Client: The target is CRISPR-associated endonuclease Cas2 from unclassified Candidatus Nitrotoga: MLTMICYDITDDRRRNKVARLLEGWGKRVQESVFECHITAIQQRQIFSGIAALIDAEQDKVRYYALCGKDRGKLQILGKGCKTQDIAYWLS

The starting antibody Fv, numbered sequentially along its heavy (H:) and light (L:) chains, is: VH: DVQLQESGPGLVKPSQSLSLTCTVTGYSLSRKGVHNWIRQFPGNKLEWMGYIISGGYTDYNPSLKSRISITRDTSKNQFFLQLNSVTTEDTATYYCAIEIGKKEYWGQGTLVTVSA VL: DIVLTQSPTIMSVSPGEKVTLTCSASSSISTSSLYWYQQKPGSSPKVWIYSTSNLASGVPARFSGSGSGTSYSLTISSMEAEDAASYFCLQTGSHPETFGGGTKLELK

Predicted structure:
């Protein structure tokens, strides 16, 4: 299942660790946004790892799981990663 | 309150594996935190080796990635370092350290000498 | 890897003198990514200054940190005997995290 993981982490040291964890599971598509093709079990692993790294009082992380029907509604404007290029998906 | 203690053999022969244990009291490894190994060479140079976090995710220094393994046993409240194929250049004082929020806790360090 | 260079390796300072320890990075790093550690003989390193300029808990006010880009410093406004130690910078902005070689600060 395509899962988008977005974060707002103010501390660089914590942010870098979260980003490195996510690089093992997916692609950075924006500065603080990853797209991961993961199972529900893998999502729980990632959630546990991110929870271990963040400061819950300061940091924010959101997960958006997209089912097959919702993938077709994804729209990208401007620059994107090579697999998510606007020319590849749309006009 | 949080205390860390490194333990393991102080002398290892070249080509063998170095194995160390960090025993933790006053803090549960199943909770949040970053559990590191750091070493300090003769001449005082420090090197971050890698870490393990809750859930078992590890990250390693690329210079060591082919030889290093960090694991844990939450039931014993311990985490471990294994460094394979050691040479005399791996002689150092090895520290375990835990980052919890804004605080860092370090063990006292253990000297490991690699010699024939 | 980002290389952090600390020179000189040893610095001898009289009581009451101002001390400036330097840390030079091989490429630019964020000010939030630069840490300083103090280590006394027989002890493990301790976080002394985090994010360039923030003193860790219990650090005397005579310590300060500054810098940006590739050039960072730790300053002691008036040297005291208890400040004699080795000081290491650490960068956390680029993987792997790397330490400087350290400066041993001695009291004359």
């Amino acid at each position: 299942m395509l899962t988008m993981i977005c974060y707002d982490i103010t501390d660089d040291r914590r942010r870098n660790k979260v980003a490195r964890l996510l690089e093992g599971w997916g692609k950075r598509v924006q500065e603080s946004v990853f797209e991961c093709h993961i199972t529900a079990i893998q999502q729980r692993q990632i959630f546990s790892g991110i929870a271990a790294l963040i400061d819950a009082e300061q940091d924010k992380v959101r997960y958006y799981a997209l089912c097959g029907k919702d993938r077709g509604k994804l729209q990208i404007l401007g620059k994107g990663c090579k697999t998510q290029d606007i020319a590849y998906w749309l006009s | 309150d949080v205390q860390l203690q490194e333990s393991g053999p102080g002398l290892v022969k070249p080509s063998q594996s170095l194995s160390l244990t960090c025993t933790v009291t006053g803090y549960s490894l199943s909770r949040k935190g970053v559990h590191n190994w750091i070493r300090q060479f003769p001449g005082n140079k420090l090197e971050w080796m890698g870490y393990i976090i809750s859930g078992g995710y590890t990250d390693y220094n690329p210079s060591l990635k082919s030889r290093i393994s960090i694991t844990r046993d939450t039931s014993k409240n311990q985490f471990f370092l294994q460094l394979n194929s050691v040479t005399t250049e791996d002689t150092a004082t090895y520290y375990c350290a835990i980052e919890i929020g804004k605080k860092e806790y370090w063990g006292q360090g253990t000297l490991v000498t690699v010699s024939a | 890897d980002i290389v952090l260079t600390q020179s000189p390796t040893i610095m001898s300072v009289s009581p009451g003198e101002k001390v400036t320890l330097t840390c030079s990075a091989s490429s630019s790093i964020s000010t939030s990514s630069l840490y300083w550690y103090q280590q006394k003989p027989g002890s493990s390193p301790k976080v002394w200054i985090y994010s360039t300029s923030n003193l860790a808990s219990g650090v005397p006010a005579r310590f300060s940190g500054s810098g940006s880009g590739t050039s960072y410093s730790l300053t002691i406004s008036s040297m005291e005997a208890e400040d004699a130690a080795s000081y290491f910078c650490l960068q956390t902005g680029s993987h792997p995290e790397t330490f400087g070689g350290g400066t041993k600060l001695e009291l004359k």

Consultant: Every structure and binding outcome here is a prediction from modeled complexes, not a measurement.

Client: Are K to R at position H:32, D to P at H:59 and T to I at L:92 likely to make the binder stickier?

Consultant: No, likely far less sticky. H:R32 keeps the contact with the target's A52 and reaches D55, but proline gives up H:D59's salt bridge to R20. L:I92 still lies against R13, yet it and L:G93 lose their backbone hydrogen bonds to N16. These losses may outweigh new contacts elsewhere, though no substitution is isolated.

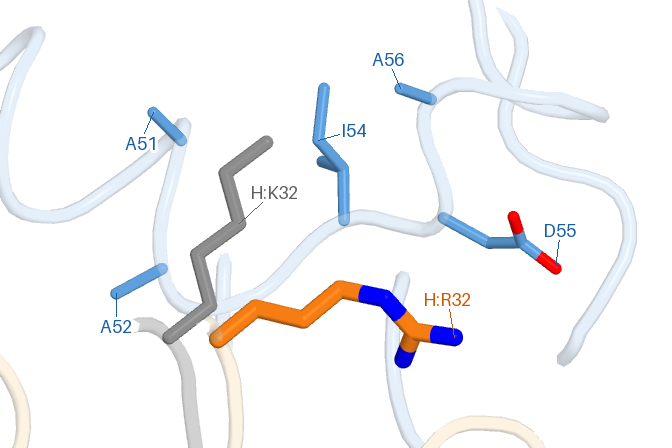
K to R at H:32 near A52 and D55, with old side chains gray, new ones orange and target residues blue. Dashes in these pictures mark polar contacts in a single prediction; some don't hold up in repeat predictions, and the text doesn't count them.

Client: With K to D at H:32, E to K at H:99 and Y to N at L:35, is the binder worse than its parent, the best design so far?

Consultant: Yes, it is predicted to bind far worse, and the complex is too uncertain to read contacts from. In the parent, H:E99 forms salt bridges with the target's R13 and K17. Lysine there would face like charges, a plausible cause, though the other substitutions may contribute.

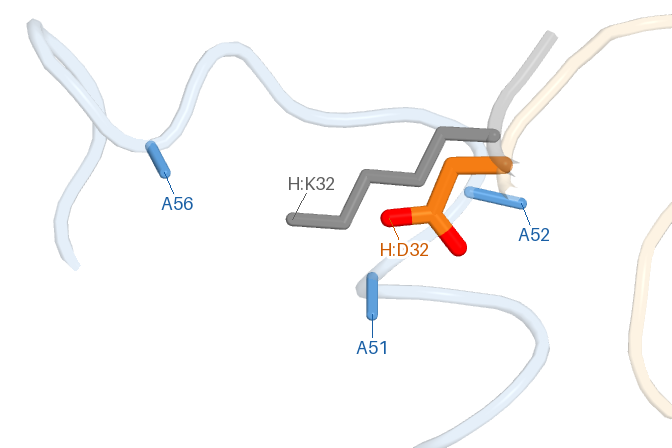
K to D at H:32, with target A51, A52 and A56.

Client: Is the mutant with K to Y at H:102 worth pursuing?

Consultant: Yes, it is predicted to bind better, and it becomes the parent. The lysine in this CDR-H3 position has no stable partner, whereas tyrosine hydrogen-bonds to the target's D11. H:E99 also settles against R13, and H:G33 gains a backbone hydrogen bond to A52, so the benefit may include better seating overall.

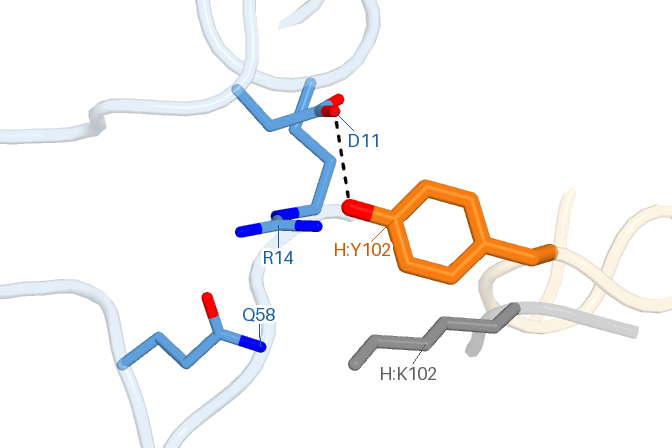
K to Y at H:102, with target D11 and R14.

Client: Is S to L at L:33 favourable or unfavourable?

Consultant: Unfavourable, by prediction. This CDR-L1 serine hydrogen-bonds to the target's D12. Leucine touches D12 and R13 but cannot make that bond, and the bonds from L:S30 to D12 and L:T92 to N16 also go. A bulky, greasy group seems ill suited to this polar patch.

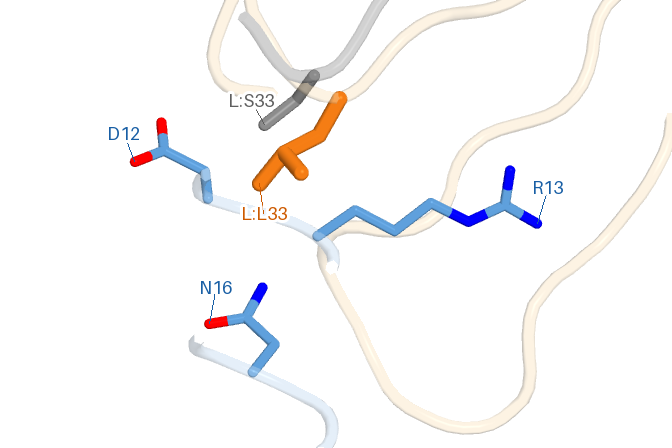
S to L at L:33, with target D12, R13 and N16.

Client: Would K to Y at H:32, I to V at H:53 and Y to N at H:57 make it stickier?

Consultant: No, likely far less sticky, with no reliable placement on the target. In the parent, these residues cover A52, G49, L53 and L21 and hydrogen-bond to nearby target backbone. Shrinking H:53 and H:57 may strip away nonpolar contact, but that remains a guess.

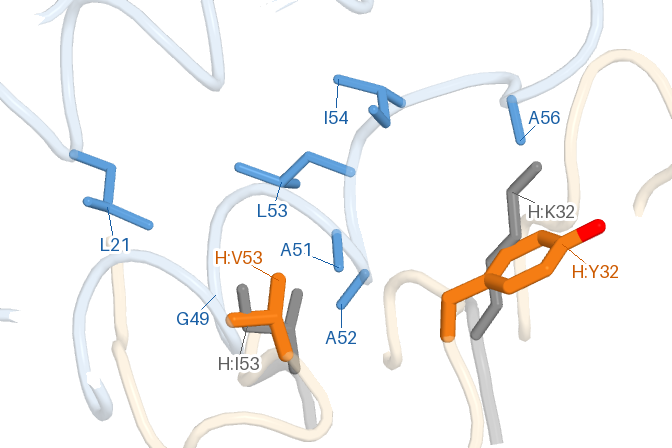
K to Y at H:32 and I to V at H:53, with target G49, A52 and L53.

Client: Is it a worse binder after Y to I at H:57 alone?

Consultant: No, it is expected to bind about the same, so the parent stays. Isoleucine loses tyrosine's hydrogen bonds to the backbone of R20 and L21, but keeps the L21 contact and reaches Q45. Nearby, H:S54 and H:G55 gain hydrogen bonds to the target's S48 and Q45, which may compensate.

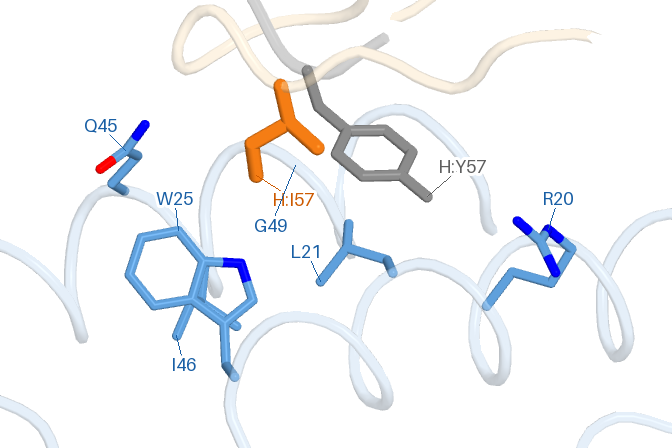
Y to I at H:57, with target R20, L21 and Q45.

Client: Is the mutant combining S to R at L:51, T to S at L:92 and H to G at L:95 worth pursuing?

Consultant: Yes, predicted binding improves, and all three substitutions enter the parent. L:S51 only grazes D11, while arginine forms a salt bridge with it. L:S92 keeps threonine's contacts with R13 and N16. L:G95 trades histidine's hold on R20 for a backbone hydrogen bond to N16. H:Y60 now bonds to R20 through its backbone, and H:K32 to the backbone of A51, though some hydrogen bonds elsewhere disappear. This mutant alone cannot apportion the credit.

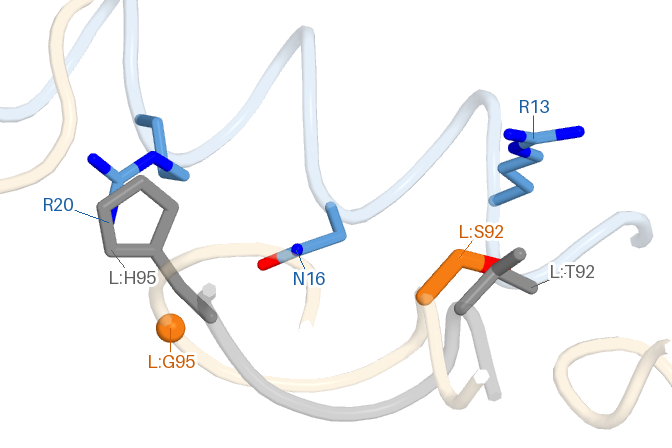
T to S at L:92 and H to G at L:95, with target R13, N16 and R20.

Client: How would you rate G to Y at L:95, favourable or unfavourable?

Consultant: The prediction is unfavourable. Tyrosine rests against R20, but glycine's bond to N16 goes, along with those from H:Y60 to R20 and H:K32 to A51. A side chain at this CDR-L3 position may shift how both chains meet the target.

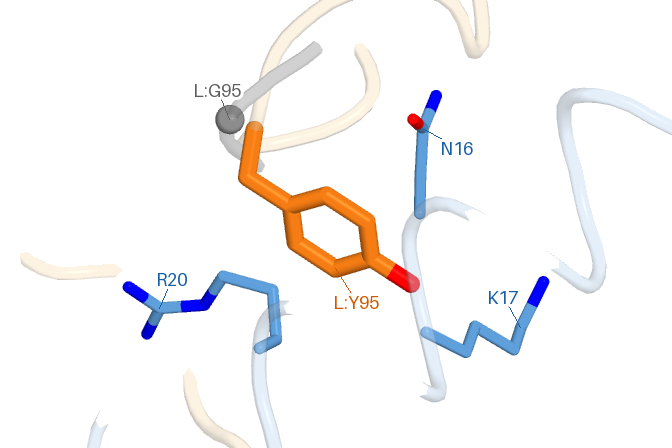
G to Y at L:95, with target N16 and R20.

Client: Is R to K at L:51 likely to make it stickier?

Consultant: No, likely unchanged, and arginine stays. Lysine preserves the salt bridge with D11, suggesting that either positive side chain serves in this CDR-L2 position. L:S30 and L:S32 lose some contact with D12 at no apparent cost.

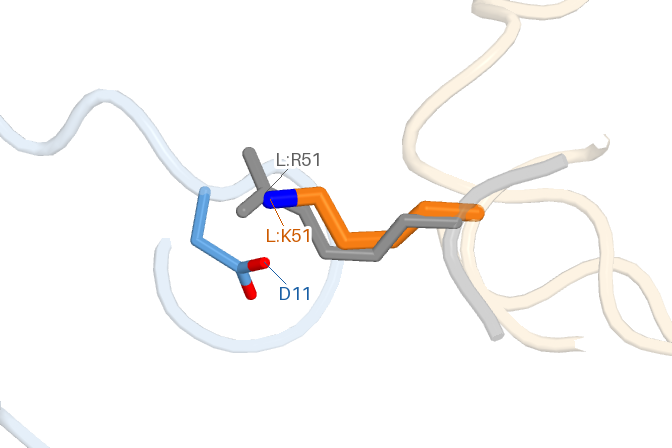
R to K at L:51, with target D11.

Client: Does Y to R at H:57 leave it worse than the parent?

Consultant: Yes, modeled binding is worse. Arginine lies against L21 and W25 but loses the hydrogen bond to L21's backbone. Isoleucine lost that bond without penalty, so the likelier problem is placing a charge against nonpolar residues.

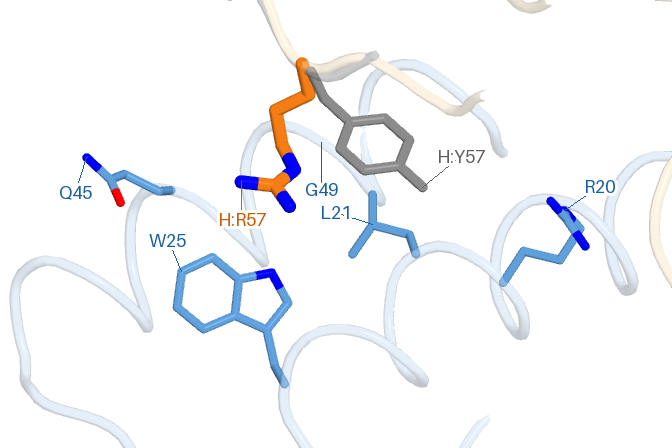
Y to R at H:57, with target L21 and W25.

Client: Is a mutant with S to V at H:54, G to I at L:93 and G to A at L:95 worth pursuing?

Consultant: No, it is predicted to bind far worse. H:V54, like the serine, only skims the target. L:I93 gains contact with D12 and a backbone bond to N16. L:A95 touches R20 but loses its own N16 bond, and the H:Y60 and H:K32 bonds to R20 and A51 vanish again. Even a methyl group may be too much at L:95, though it is not isolated here.

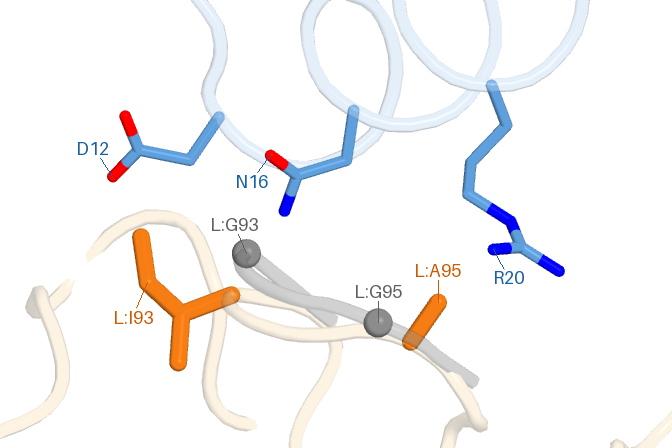
G to I at L:93 and G to A at L:95, with target D12, N16 and R20.

Client: Are V to F at H:34, I to T at H:53 and G to N at L:93 favourable together?

Consultant: They are predicted to be strongly unfavourable. H:F34 keeps valine's contact with K17 and reaches L53, while H:T53 withdraws from G49 and A52 and hardly meets L53. L:N93 adds little. H:Y57's bond to L21 and L:E97's salt bridge to K17 are lost, perhaps because the larger ring displaces its neighbours.

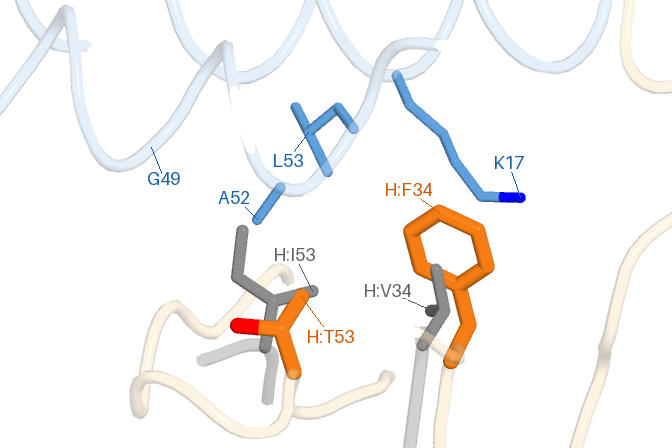
V to F at H:34 and I to T at H:53, with target K17, A52 and L53.

Client: Would I to T at H:53 by itself make it stickier?

Consultant: No, likely less sticky, though the drop is smaller than in that combination. Threonine still meets A52 and L53 but no longer covers G49. This nonpolar helix face appears to prefer the larger, fully hydrophobic isoleucine.

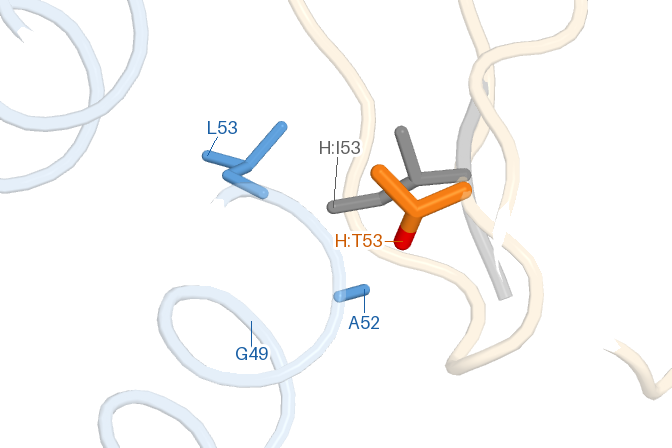
I to T at H:53, with target G49, A52 and L53.

Client: Is it worse after Y to E at H:102, Y to S at L:35 and G to D at L:95?

Consultant: Yes, far worse in the prediction. H:Y102 only brushes D11 and R14 in this parent; glutamate forms a salt bridge with R14 but sits near the like-charged D55. L:S35 loses tyrosine's contact with R13. L:D95 pairs with R20 at the expense of glycine's N16 bond and H:Y60's bond to R20. The new salt bridges apparently cannot offset all this.

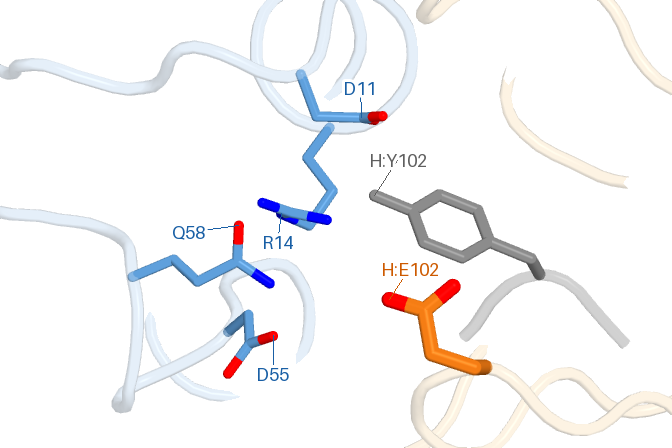
Y to E at H:102, with target D11, R14 and D55.

Client: Is the mutant with Y to W at H:51, Y to F at H:57 and S to Y at L:92 worth pursuing?

Consultant: No, it is expected to bind far worse. H:W51 keeps K17 and adds L53. H:F57 loses the bond to L21's backbone but spreads onto W25, Q45 and G49, and L:Y92 adds a hydrogen bond to R13. However, L:E97 loses its R13 salt bridge and CDR-L1 loosens from D12. The added bulk may disrupt these polar contacts.

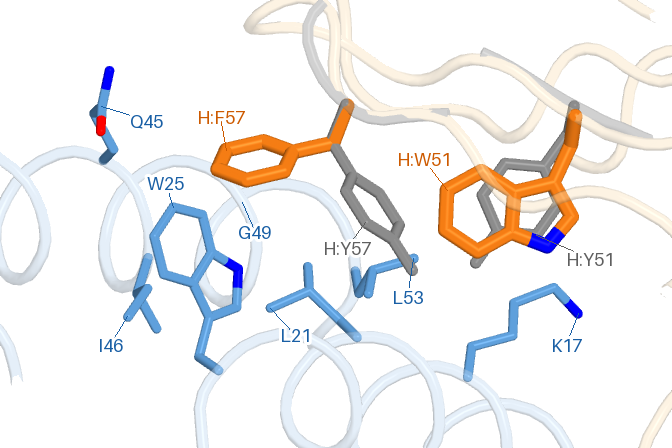
Y to F at H:57 and Y to W at H:51, with target K17, L21, W25 and L53.

Client: Is changing G back to H at L:95 favourable or unfavourable?

Consultant: Unfavourable, as modeled. Histidine recovers its hydrogen bond and packing with R20, but glycine's N16 bond goes, as do the H:Y60 and H:K32 bonds to R20 and A51. This isolated reversal suggests that glycine contributed to the earlier combined gain.

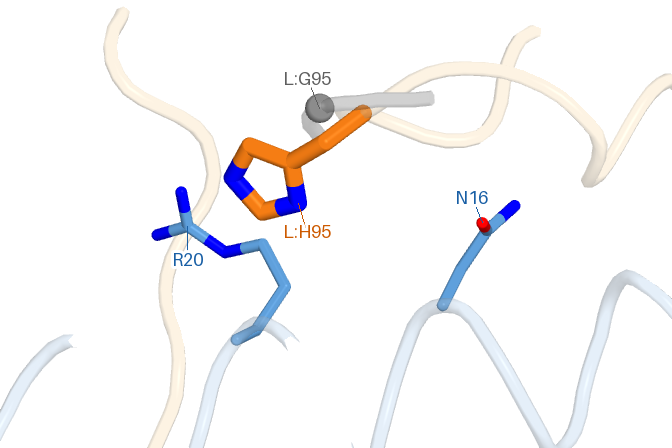
G to H at L:95, with target N16 and R20.

Client: Are Y to H at L:35, S to H at L:92 and E to D at L:97 likely to make it stickier?

Consultant: No, likely much less sticky. L:H92 keeps serine's contacts, but L:H35 falls away from R13, and L:D97 loses glutamate's salt bridges with R13 and K17. Aspartate has the same charge but is probably too short, although its share of the loss is unknown.

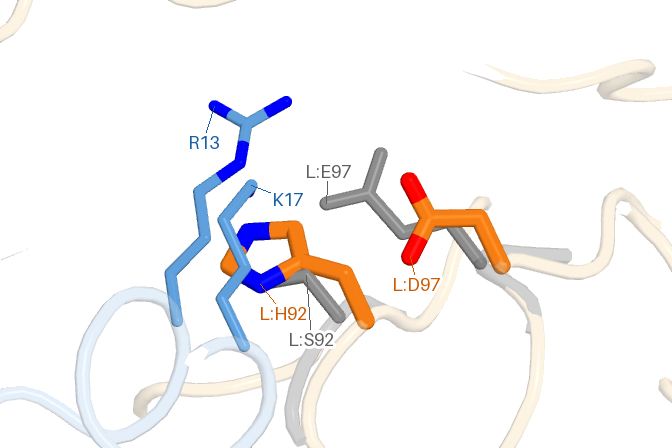
S to H at L:92 and E to D at L:97, with target R13 and K17.

Client: Is it worse with S to T at H:54, S to T at L:92 and G to N at L:95?

Consultant: Yes, predicted binding is worse. H:T54 remains marginal, and L:T92 keeps the R13 and N16 contacts. L:N95 leans on R20 and loses the N16 bond, with the same heavy-chain losses that accompany every replacement of this glycine. That makes it the likeliest cause.

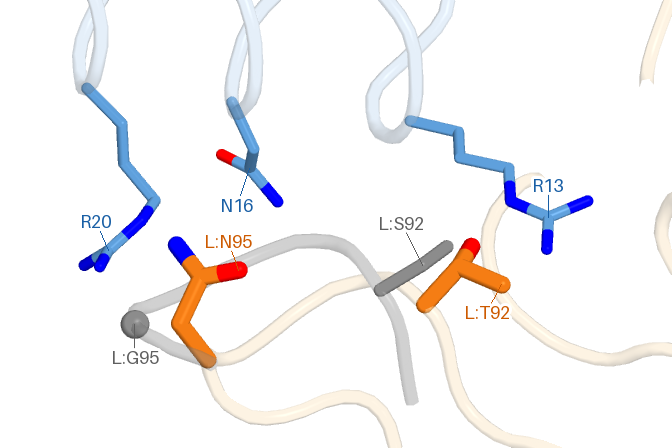
S to T at L:92 and G to N at L:95, with target R13, N16 and R20.

Client: Which design is best overall, and what does this target want?

Consultant: The best carries K to Y at H:102, S to R at L:51, T to S at L:92 and H to G at L:95. It is predicted to bind far better than the start, with moderate confidence in its interface: VH: DVQLQESGPGLVKPSQSLSLTCTVTGYSLSRKGVHNWIRQFPGNKLEWMGYIISGGYTDYNPSLKSRISITRDTSKNQFFLQLNSVTTEDTATYYCAIEIGYKEYWGQGTLVTVSA VL: DIVLTQSPTIMSVSPGEKVTLTCSASSSISTSSLYWYQQKPGSSPKVWIYRTSNLASGVPARFSGSGSGTSYSLTISSMEAEDAASYFCLQSGSGPETFGGGTKLELK

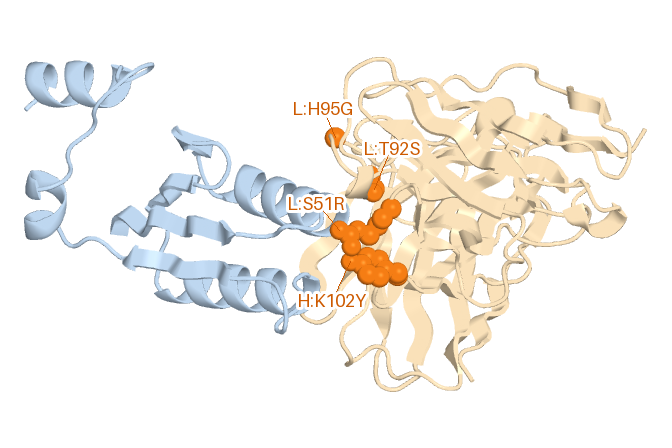
The whole final complex, with the target pale blue, the binder pale orange and side chains that differ from the start as orange spheres.

Consultant: The predictions favor acidic partners for the target's basic helix: H:E99 and L:E97 for R13 and K17, H:E104 for R13, and H:D59 for R20. L:Y35 and L:S92 also flank R13. The neighbouring acidic residues suit arginine or lysine at L:51, facing D11, and small polar serines in CDR-L1 around D12. Tyrosine is preferred to lysine at H:102, though its slight final contact does not explain why.

On the nonpolar face, the predictions favor isoleucine at H:53 over G49, A52 and L53, and tyrosine or isoleucine at H:57 against L21, with H:K32 bonding to nearby target backbone. At L:95 they favor glycine, which seems to let the binder's backbone reach N16 and R20.

They argue against leucine at L:33, threonine at H:53, arginine at H:57 and every side chain tried at L:95. Less certainly, since the evidence comes from combinations, they discourage removing, reversing or shortening the acids that face R13, K17 and R20, or adding bulk that disturbs those salt bridges.